Scientist: An aspartate followed by three arginines marks this helical site on DNA gyrase subunit A from Brevibacterium, and our binder is a nanobody.

Target sequence: MKTPGKKQPTASDAQQEETNLIGRIALLEALCTGLDRRREVLEVLEAAEDPDIALERLQDKLDLEPEGARAVLDMQLLRLTTTERDKTAAELAEAHVRLRKVRQESME

Starting nanobody: QVQLVESGGALVQPGGSLRLSCAASGFINGVYLSRWYRQAPGKEREWVAGMNYVKGTKSYEDSVKGRFTISRDDARNTVYLQMNSLKPEDTAVYYCNVVDPGNYWGQGTQVTVSS

Predicted complex (target, then binder):
């Protein structure tokens, strides 16, 4: 038997990568929102008695799902630097480009 | 290899309006975010408005909601910020930011709101 041609993604591989990308995008979307609106995030945190109240208020204020609001609440403060904010936005855009490619490849 | 050029900044009286433009050169394929930031003298640069092209959503910093509108013209590869009911505290250099896989910034345009 000839050496098989190498590594083409199967439909199952593509579906798994799509699922992983959707989850990553949701997280990055929430982080970008929190980073862009960081003054509002800090106001919510400073006014809240505890993290559970902060979590609920972040969801409402920023229109975030619970997991996204938790990501914003738990993110490292280093993400607030200009370089890290730019990186997070770029990662989100890159993940969307990759998702589009994965979907196109699975249809072909 | 996108270059961004902001324009439309001017001296305007309180209550006035301006429209800022951010023209992108080169081919932008897959633009994901467009955002406007501003920086007043001696202050930190702050986010003002954003547009997420994938979700089709627009968002605004609380102090500009109802007064500022972000929009785009895909045919001209240009992002706009319509600023109405301008106040002295809106005085700043306004920066355009565009995100595709790259992350691009313009050089800024000065907006001054003063009598």
């Amino acid at each position: 038997m000839k050496t098989p041609g190498k590594k083409q993604p199967t439909a199952s591989d593509a579906q798994q990568e799509e699922t992983n990308l959707i989850g990553r995008i949701a997280l990055l979307e929430a982080l970008c929102t929190g980073l862009d609106r960081r003054r509002e995030v800090l106001e919510v945190l400073e006014a809240a008695e505890d993290p559970d109240i902060a979590l609920e208020r972040l969801q409402d204020k920023l229109d975030l799902e619970p997991e996204g609001a938790r990501a914003v609440l738990d993110m490292q403060l280093l993400r607030l630097t200009t370089t890290e904010r730019d990186k997070t936005a770029a990662e989100l855009a890159e993940a969307h480009v990759r998702l589009r490619k994965v979907r196109q490849e699975s249809m072909e | 290899q996108v270059q961004l050029v902001e324009s439309g900044g001017a001296l305007v009286q309180p209550g006035g309006s301006l429209r800022l433009s951010c023209a992108a050169s080169g081919f932008i394929n897959g633009v994901y975010l467009s955002r406007w930031y501003r920086q007043a003298p001696g202050k930190e640069r702050e986010w003002v408005a954003g547009m997420n092209y994938v979700k089709g959503t627009k968002s605004y910093e609380d102090s500009v909601k109802g007064r500022f509108t972000i929009s785009r013209d895909d045919a001209r590869n240009t992002v706009y910020l319509q600023m109405n009911s301008l106040k002295p505290e809106d005085t700043a250099v306004y920066y355009c930011n565009v995100v595709d896989p790259g992350n691009y910034w313009g050089q800024g345009t000065q907006v001054t709101v003063s009598s």

Numbering runs sequentially along each chain. How do the two meet?

Colleague: Every structure and binding effect here is predicted, and none is measured. That aspartate, target D36, forms a salt bridge with binder R35 and a hydrogen bond with binder Y37. The binder's CDR loops reach target E29 and a helix running from D86 to R100.

Scientist: Take G30R+Y32W+K55D. In CDR1, G30 grazes target R100 and Y32 rests on target A93 and H96. In CDR2, K55 lies against target E29.

Colleague: It ranks worse than the start, with no reliable pose. Charge repulsion is plausible, since the changes put arginine near arginine and aspartate near glutamate.

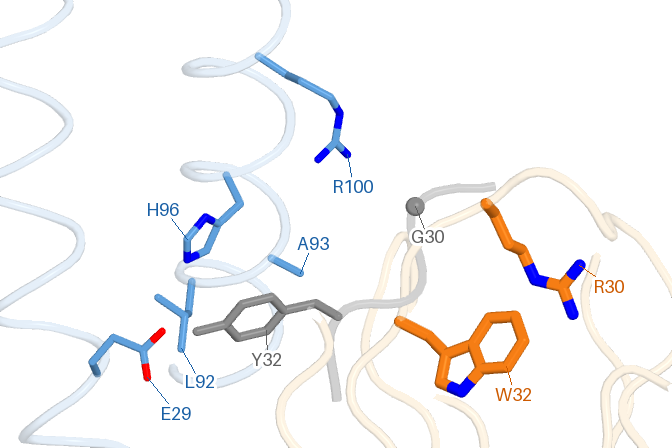
Y32W and G30R overlaid on the earlier pose near target H96 and R100, with old side chains gray, new ones orange and target residues blue. Throughout, dashed lines are the polar contacts of just the one model drawn; a bond that most other predictions lack is treated as absent in the text.

Scientist: What about R35K+K55H+V99Y+D100V? R35 pairs with target D36 and K55 meets target E29, while in CDR3, V99 sits on target A89 and D100 skims target A93.

Colleague: This scores below the start, and its placement is uncertain. Tyrosine may be too bulky against target A89, though any of the four changes could be responsible.

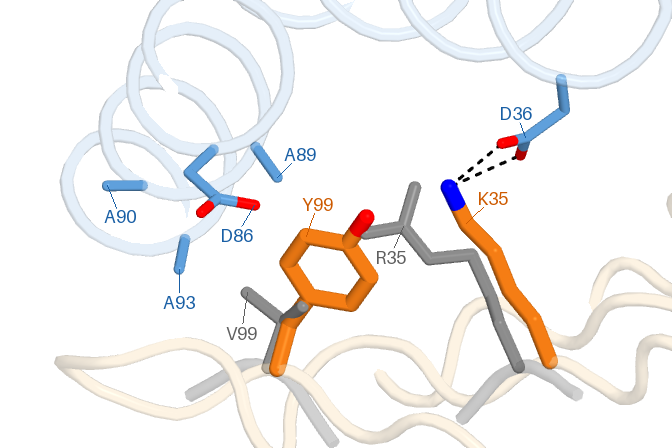
R35K and V99Y near target D36, A89 and A93.

Scientist: And Y32N+K55N+D100N? The old side chains contact target A93 and H96, E29 and, faintly, A93, respectively.

Colleague: The variant is expected to reduce affinity. No dependable pose emerges, perhaps because asparagine cannot replace the ring's broad packing surface.

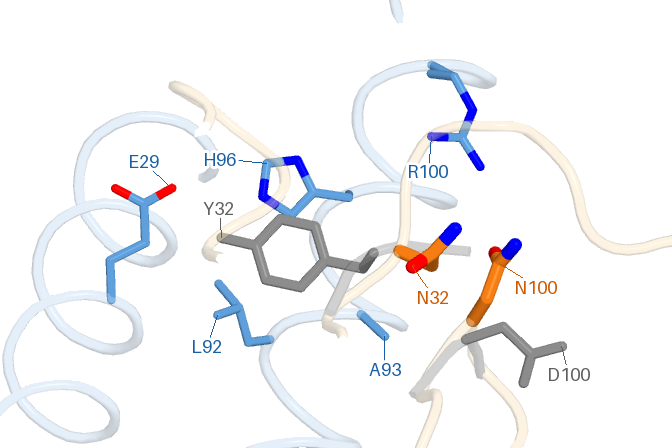
Y32N and D100N near target A93, H96 and R100.

Scientist: G30R+L33W+R35K is all in CDR1. G30 and L33 lightly brush target R100 and A89, and R35 holds target D36.

Colleague: It ranks worse, without a trustworthy pose. Lysine keeps the charge but lacks arginine's forked hydrogen-bonding head, which may matter, as may tryptophan's bulk.

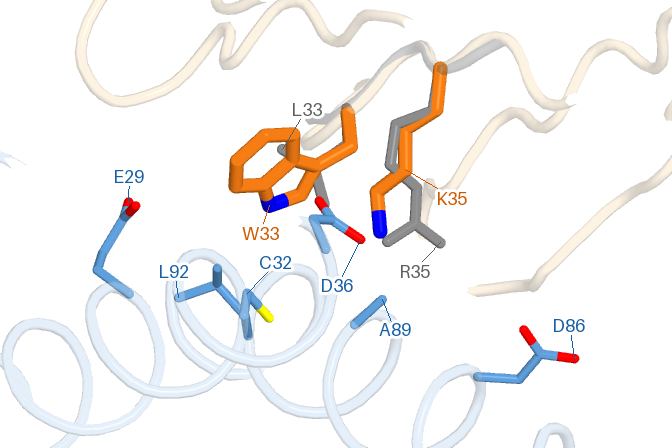
R35K and L33W overlaid on the earlier pose near target D36 and A89.

Scientist: How does Y32R+L33F+V99I fare? Y32 covers target A93 and H96, V99 meets target A89, and L33 just reaches it.

Colleague: It scores below the start, with the docking unresolved. No contacts are available to separate the three changes.

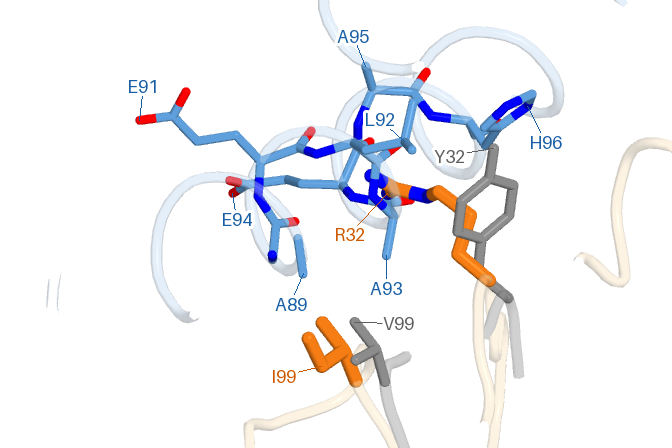
Y32R and V99I overlaid on the earlier pose near target A89, A93 and H96.

Scientist: Consider V99M+N103Y in CDR3. V99 touches target A89, and N103 lies against target D86, hydrogen-bonding to its backbone.

Colleague: Predicted affinity drops, and the pose is unclear. Two larger side chains might crowd this stretch of helix.

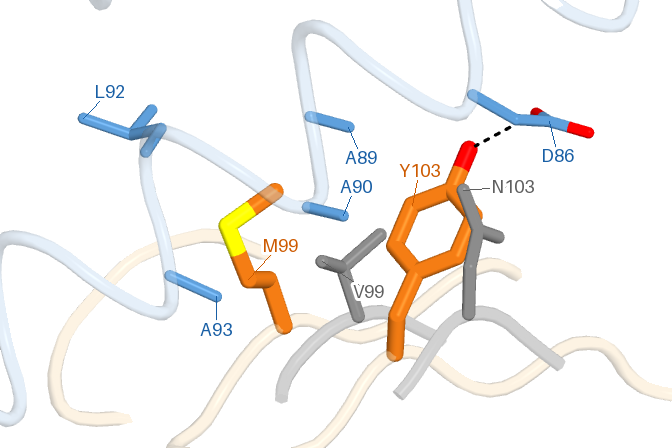
V99M and N103Y near target D86 and A89.

Scientist: R35K+N103H alters the partners of two target aspartates, D36 and D86. What happens?

Colleague: It ranks worse and has no convincing placement. Both replacements remain polar, so geometry may matter beyond polarity.

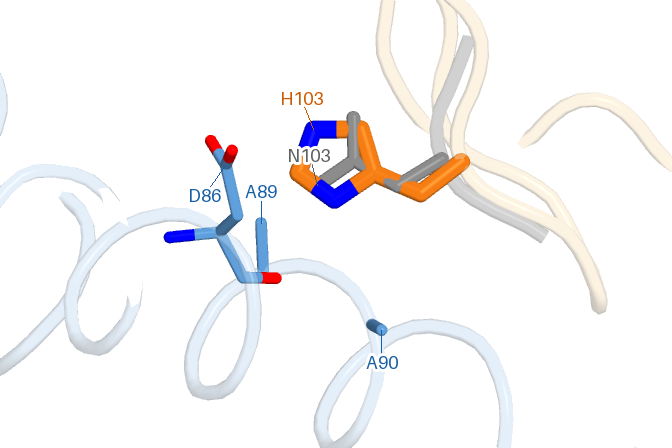
N103H overlaid on the earlier pose near target D86 and A89.

Scientist: What of G30I+Y32I+N52R+P101T? G30 skims target R100, Y32 meets target A93 and H96, N52 in CDR2 hydrogen-bonds to target E29, and P101 in CDR3 rests on target V97.

Colleague: This scores below the start, with no settled pose. Arginine could in principle pair with the glutamate, but any benefit may be outweighed by its size or the other changes.

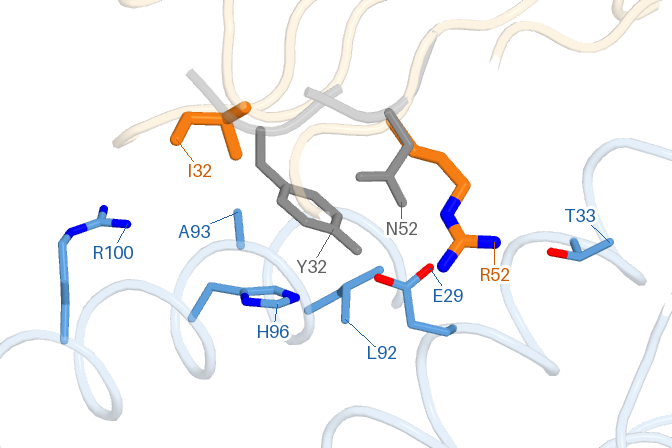
Y32I and N52R overlaid on the earlier pose near target E29 and H96.

Scientist: Then N29S+V99I+P101D? N29 in CDR1 has no lasting contact, while V99 and P101 lean on target A89 and V97.

Colleague: It ranks far better and becomes the working design. Binder S29 hydrogen-bonds to target R100, I99 spans target A89 and A93, and D101 makes only glancing contacts. Binder D100 gains a salt bridge to target R100, and N103 trades its bond to target D86 for packing on A89. Fuller coverage of the alanines and new partners for the arginine probably help, but V99I alone cannot take the credit, having also appeared in a weaker variant.

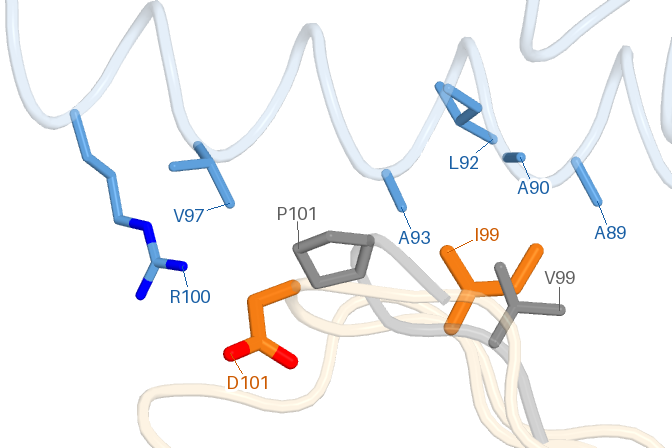
V99I and P101D near target A89, A93, V97 and R100.

Scientist: From there, what does S29Y+I99N+N103Y do? S29 bonds to target R100, I99 covers target A89 and A93, and N103 touches target A89.

Colleague: It is expected to reduce affinity. The new tyrosines pack on target R100 and A89, and binder N99 bonds to the backbone of target A89 while touching L92 and A93. However, binder S29's hydrogen bond goes, as do links from binder Y32 and K55 to target E29. Burying a polar amide on that nonpolar patch may also cost something.

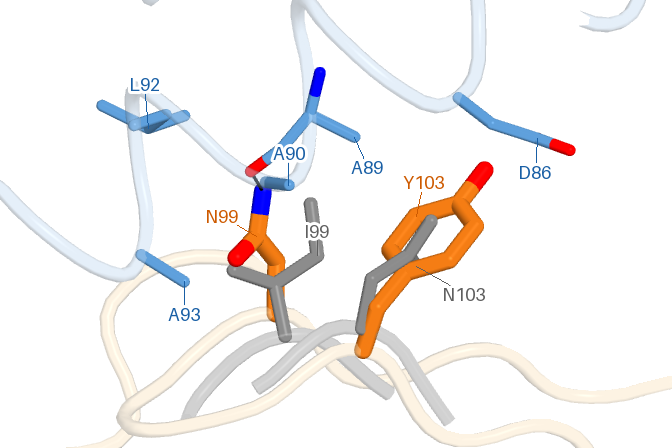
I99N and N103Y near target A89, L92 and A93.

Scientist: And S29N+L33F+R35Y? S29 bonds to target R100, L33 grazes target L92, and R35 pairs with target D36.

Colleague: That scores far below the working design, with no credible pose. Tyrosine cannot form the salt bridge, a likely contributor.

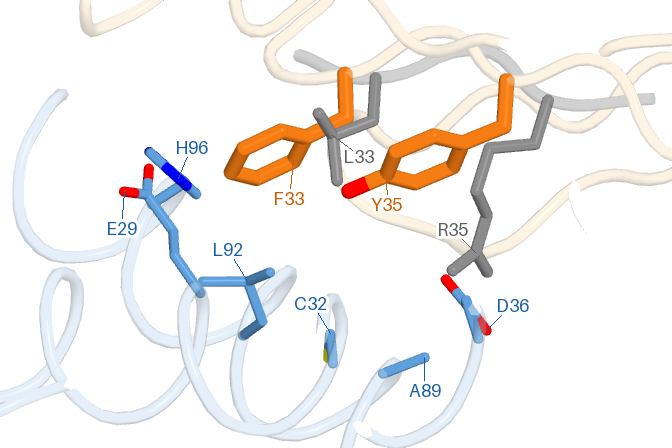
R35Y and L33F near target D36 and L92.

Scientist: What about V31I+G102A? V31 in CDR1 has no stable contact, and G102 in CDR3 only brushes target A93.

Colleague: It ranks better, so both changes join the working design. The contacts stay the same and do not explain the gain, though alanine might stiffen the loop.

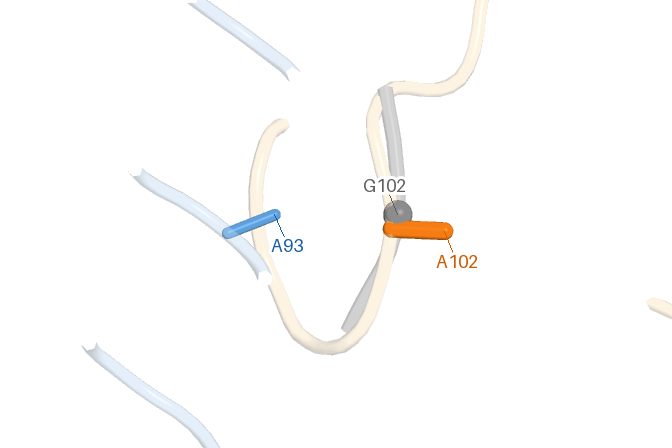
G102A beside target A93.

Scientist: R35A+N52D changes the salt bridge partner of target D36 and the hydrogen-bond partner of target E29. How does it do?

Colleague: Predicted affinity falls sharply, and the pose is undetermined. One target acid loses its countercharge while the other faces a new acid, and either could hurt.

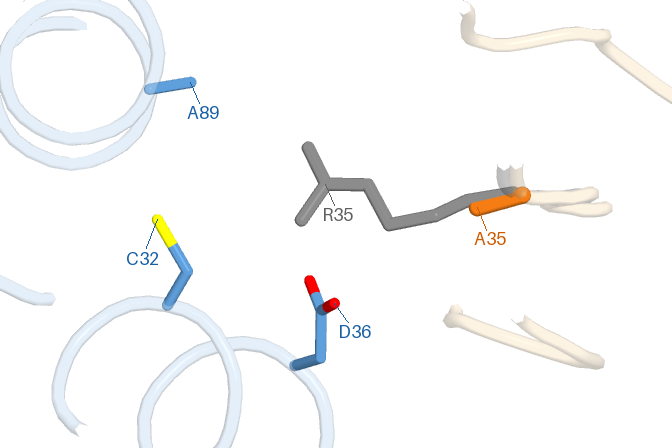
R35A overlaid on the earlier pose near target C32 and D36.

Scientist: How about S34A+V54G+D100A? S34 in CDR1 and V54 in CDR2 hold no steady contacts, while D100 pairs with target R100.

Colleague: It ranks about level, and the working design stays. Binder A100 only skims target A93 and V97, while I99 adds target L92 and R35 packs against target D36. The lost salt bridge seems dispensable, or offset by that packing.

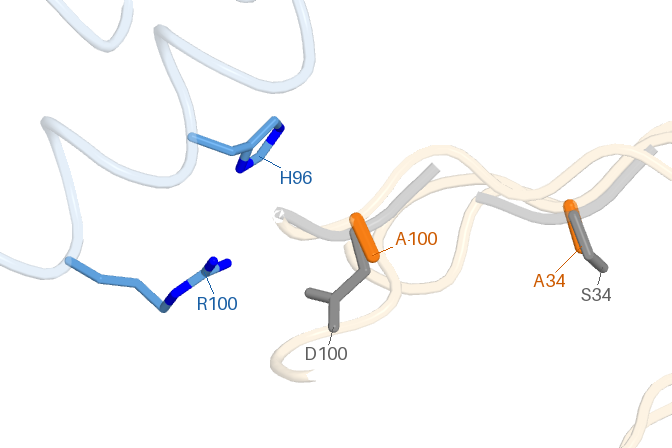
D100A and S34A with target H96 and R100.

Scientist: Take Y32D+R35L+N52E+D100Y. Y32 now packs on target E29, L92 and H96. Both Y32 and N52 hydrogen-bond to target E29, and R35 and D100 pair with target D36 and R100.

Colleague: It ranks far worse, with no reliable docking. Two salt bridges become impossible and two acids are introduced near target E29, which probably repels them.

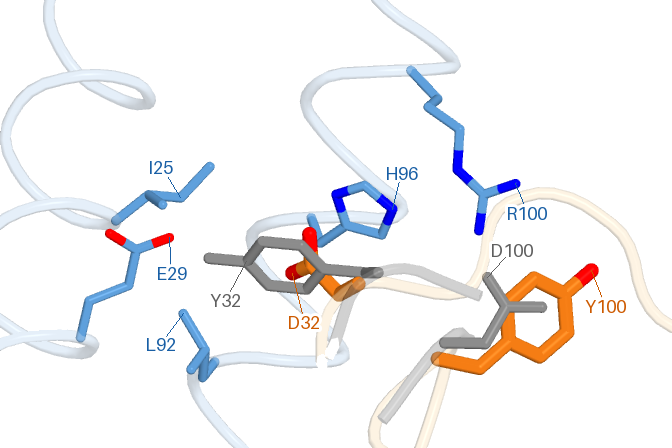
Y32D and D100Y overlaid on the earlier pose near target E29, H96 and R100.

Scientist: And S29L+Y32V? S29 bonds to target R100, and Y32 reaches target E29, L92 and H96.

Colleague: This scores below the working design. Binder L29 packs on target H96, V97 and R100, and V32 keeps target L92 and H96. Both hydrogen bonds vanish, along with framework salt bridges to target R38 and R39. The added nonpolar contact apparently does not compensate.

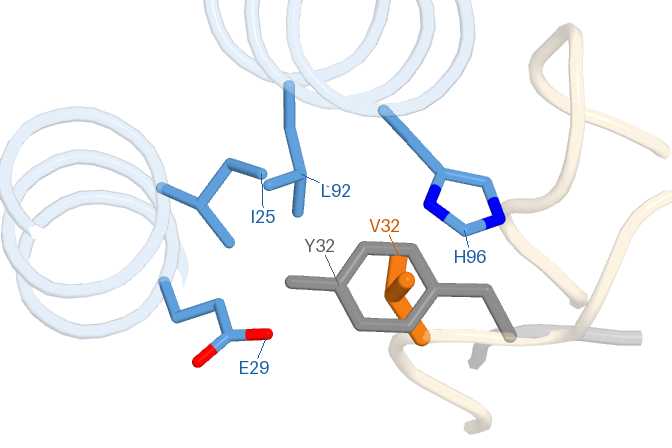
Y32V near target E29, L92 and H96.

Scientist: What does Y32W+A102M give? Y32 has those same three partners, and A102 grazes target A93.

Colleague: It is expected to reduce affinity greatly. The pose shifts, with binder W32 meeting target H96 and L99 but leaving E29 and L92. Binder M102 gains nothing, and a framework salt bridge to target R39 breaks. The extra bulk may displace the nanobody.

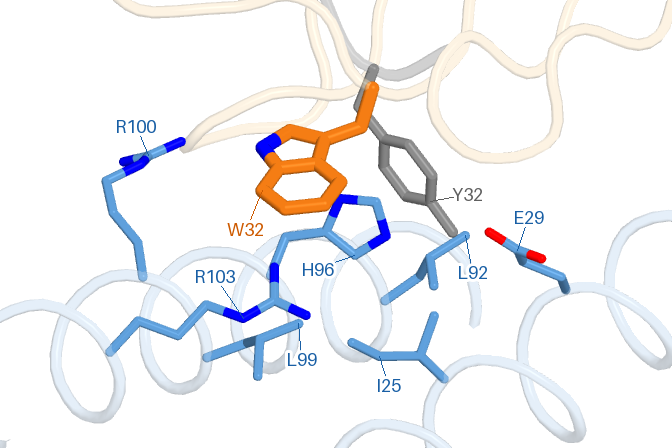
Y32W near target E29, H96 and L99.

Scientist: Consider G30K+Y53F+G56D+D100A. G30 skims target R100, Y53 and G56 in CDR2 make no lasting contact, and D100 pairs with target R100.

Colleague: It ranks better and becomes the working design. Binder K30, F53 and D56 have no steady partners, and A100 just brushes target A93. Binder I99 adds target L92, while Y32 gives up target E29 and L92. These contacts leave the gain unexplained, especially as the earlier variant with D100A also added that I99 contact and ranked level.

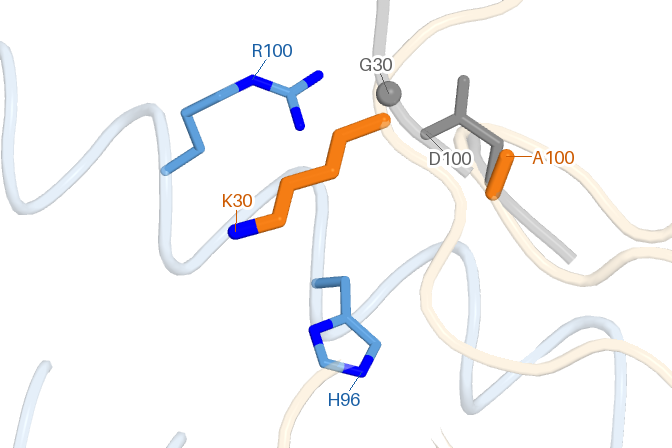
D100A and G30K near target H96 and R100.

Scientist: What about S29T+Y32K+S59Y+I99L? S29 now only grazes target R100, while Y32 bonds to it and rests on target H96. S59 in CDR2 skims target R37, and I99 covers target A89, L92 and A93.

Colleague: It scores far below the working design, with no dependable pose. Lysine removes the ring and brings positive charge near target R100, and leucine may fit differently, but the causes cannot be separated.

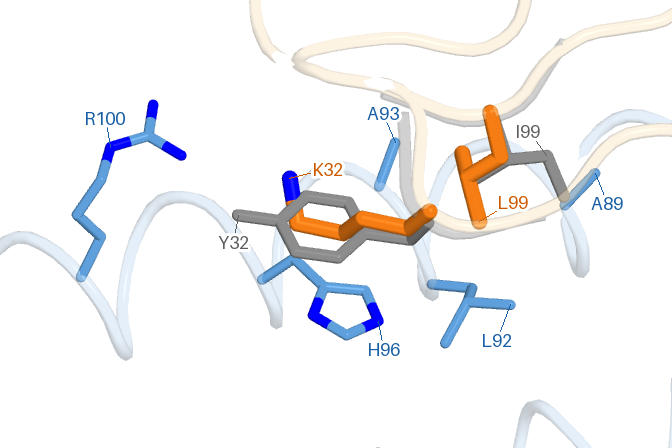
I99L and Y32K overlaid on the earlier pose near target A89, L92, H96 and R100.

Scientist: Which design comes out best overall?

Colleague: The one carrying N29S+G30K+V31I+Y53F+G56D+V99I+D100A+P101D+G102A. It ranks far better than the start, and its predicted interface is confident.

Final nanobody: QVQLVESGGALVQPGGSLRLSCAASGFISKIYLSRWYRQAPGKEREWVAGMNFVKDTKSYEDSVKGRFTISRDDARNTVYLQMNSLKPEDTAVYYCNVIADANYWGQGTQVTVSS

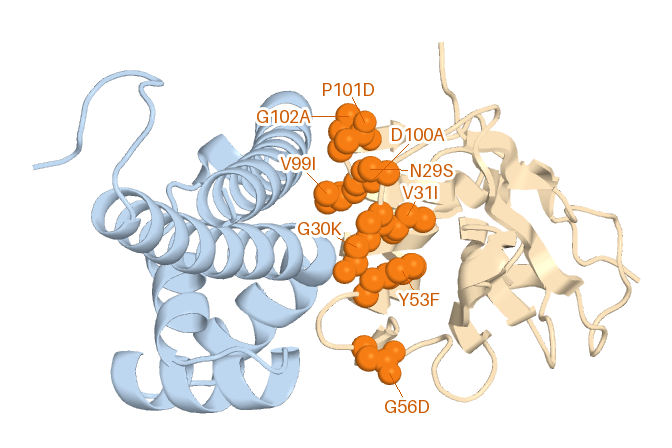
The final complex, with the target pale blue, the binder pale orange and side chains that differ from the start as orange spheres.

Scientist: So what does this target want from a binder?

Colleague: The predictions favor arginine at binder position 35 and tyrosine at 37, both engaging target D36, with binder W47 packed against target D36 and R37. Framework acids E61 and D62 complement target R39 and K61. On the other helix, they favor isoleucine at binder position 99 across target A89, L92 and A93, with binder N103 against target A89. Tyrosine suits binder position 32, resting on target H96 and bonding to R100. Serine at binder position 29 accompanies the largest gain, whereas a salt bridge from binder position 100 appears optional.

The predictions disfavor replacing binder R35 or Y32, adding acids near target E29, and putting large aromatics at binder position 33. Every variant combines several changes, so these are patterns rather than isolated effects.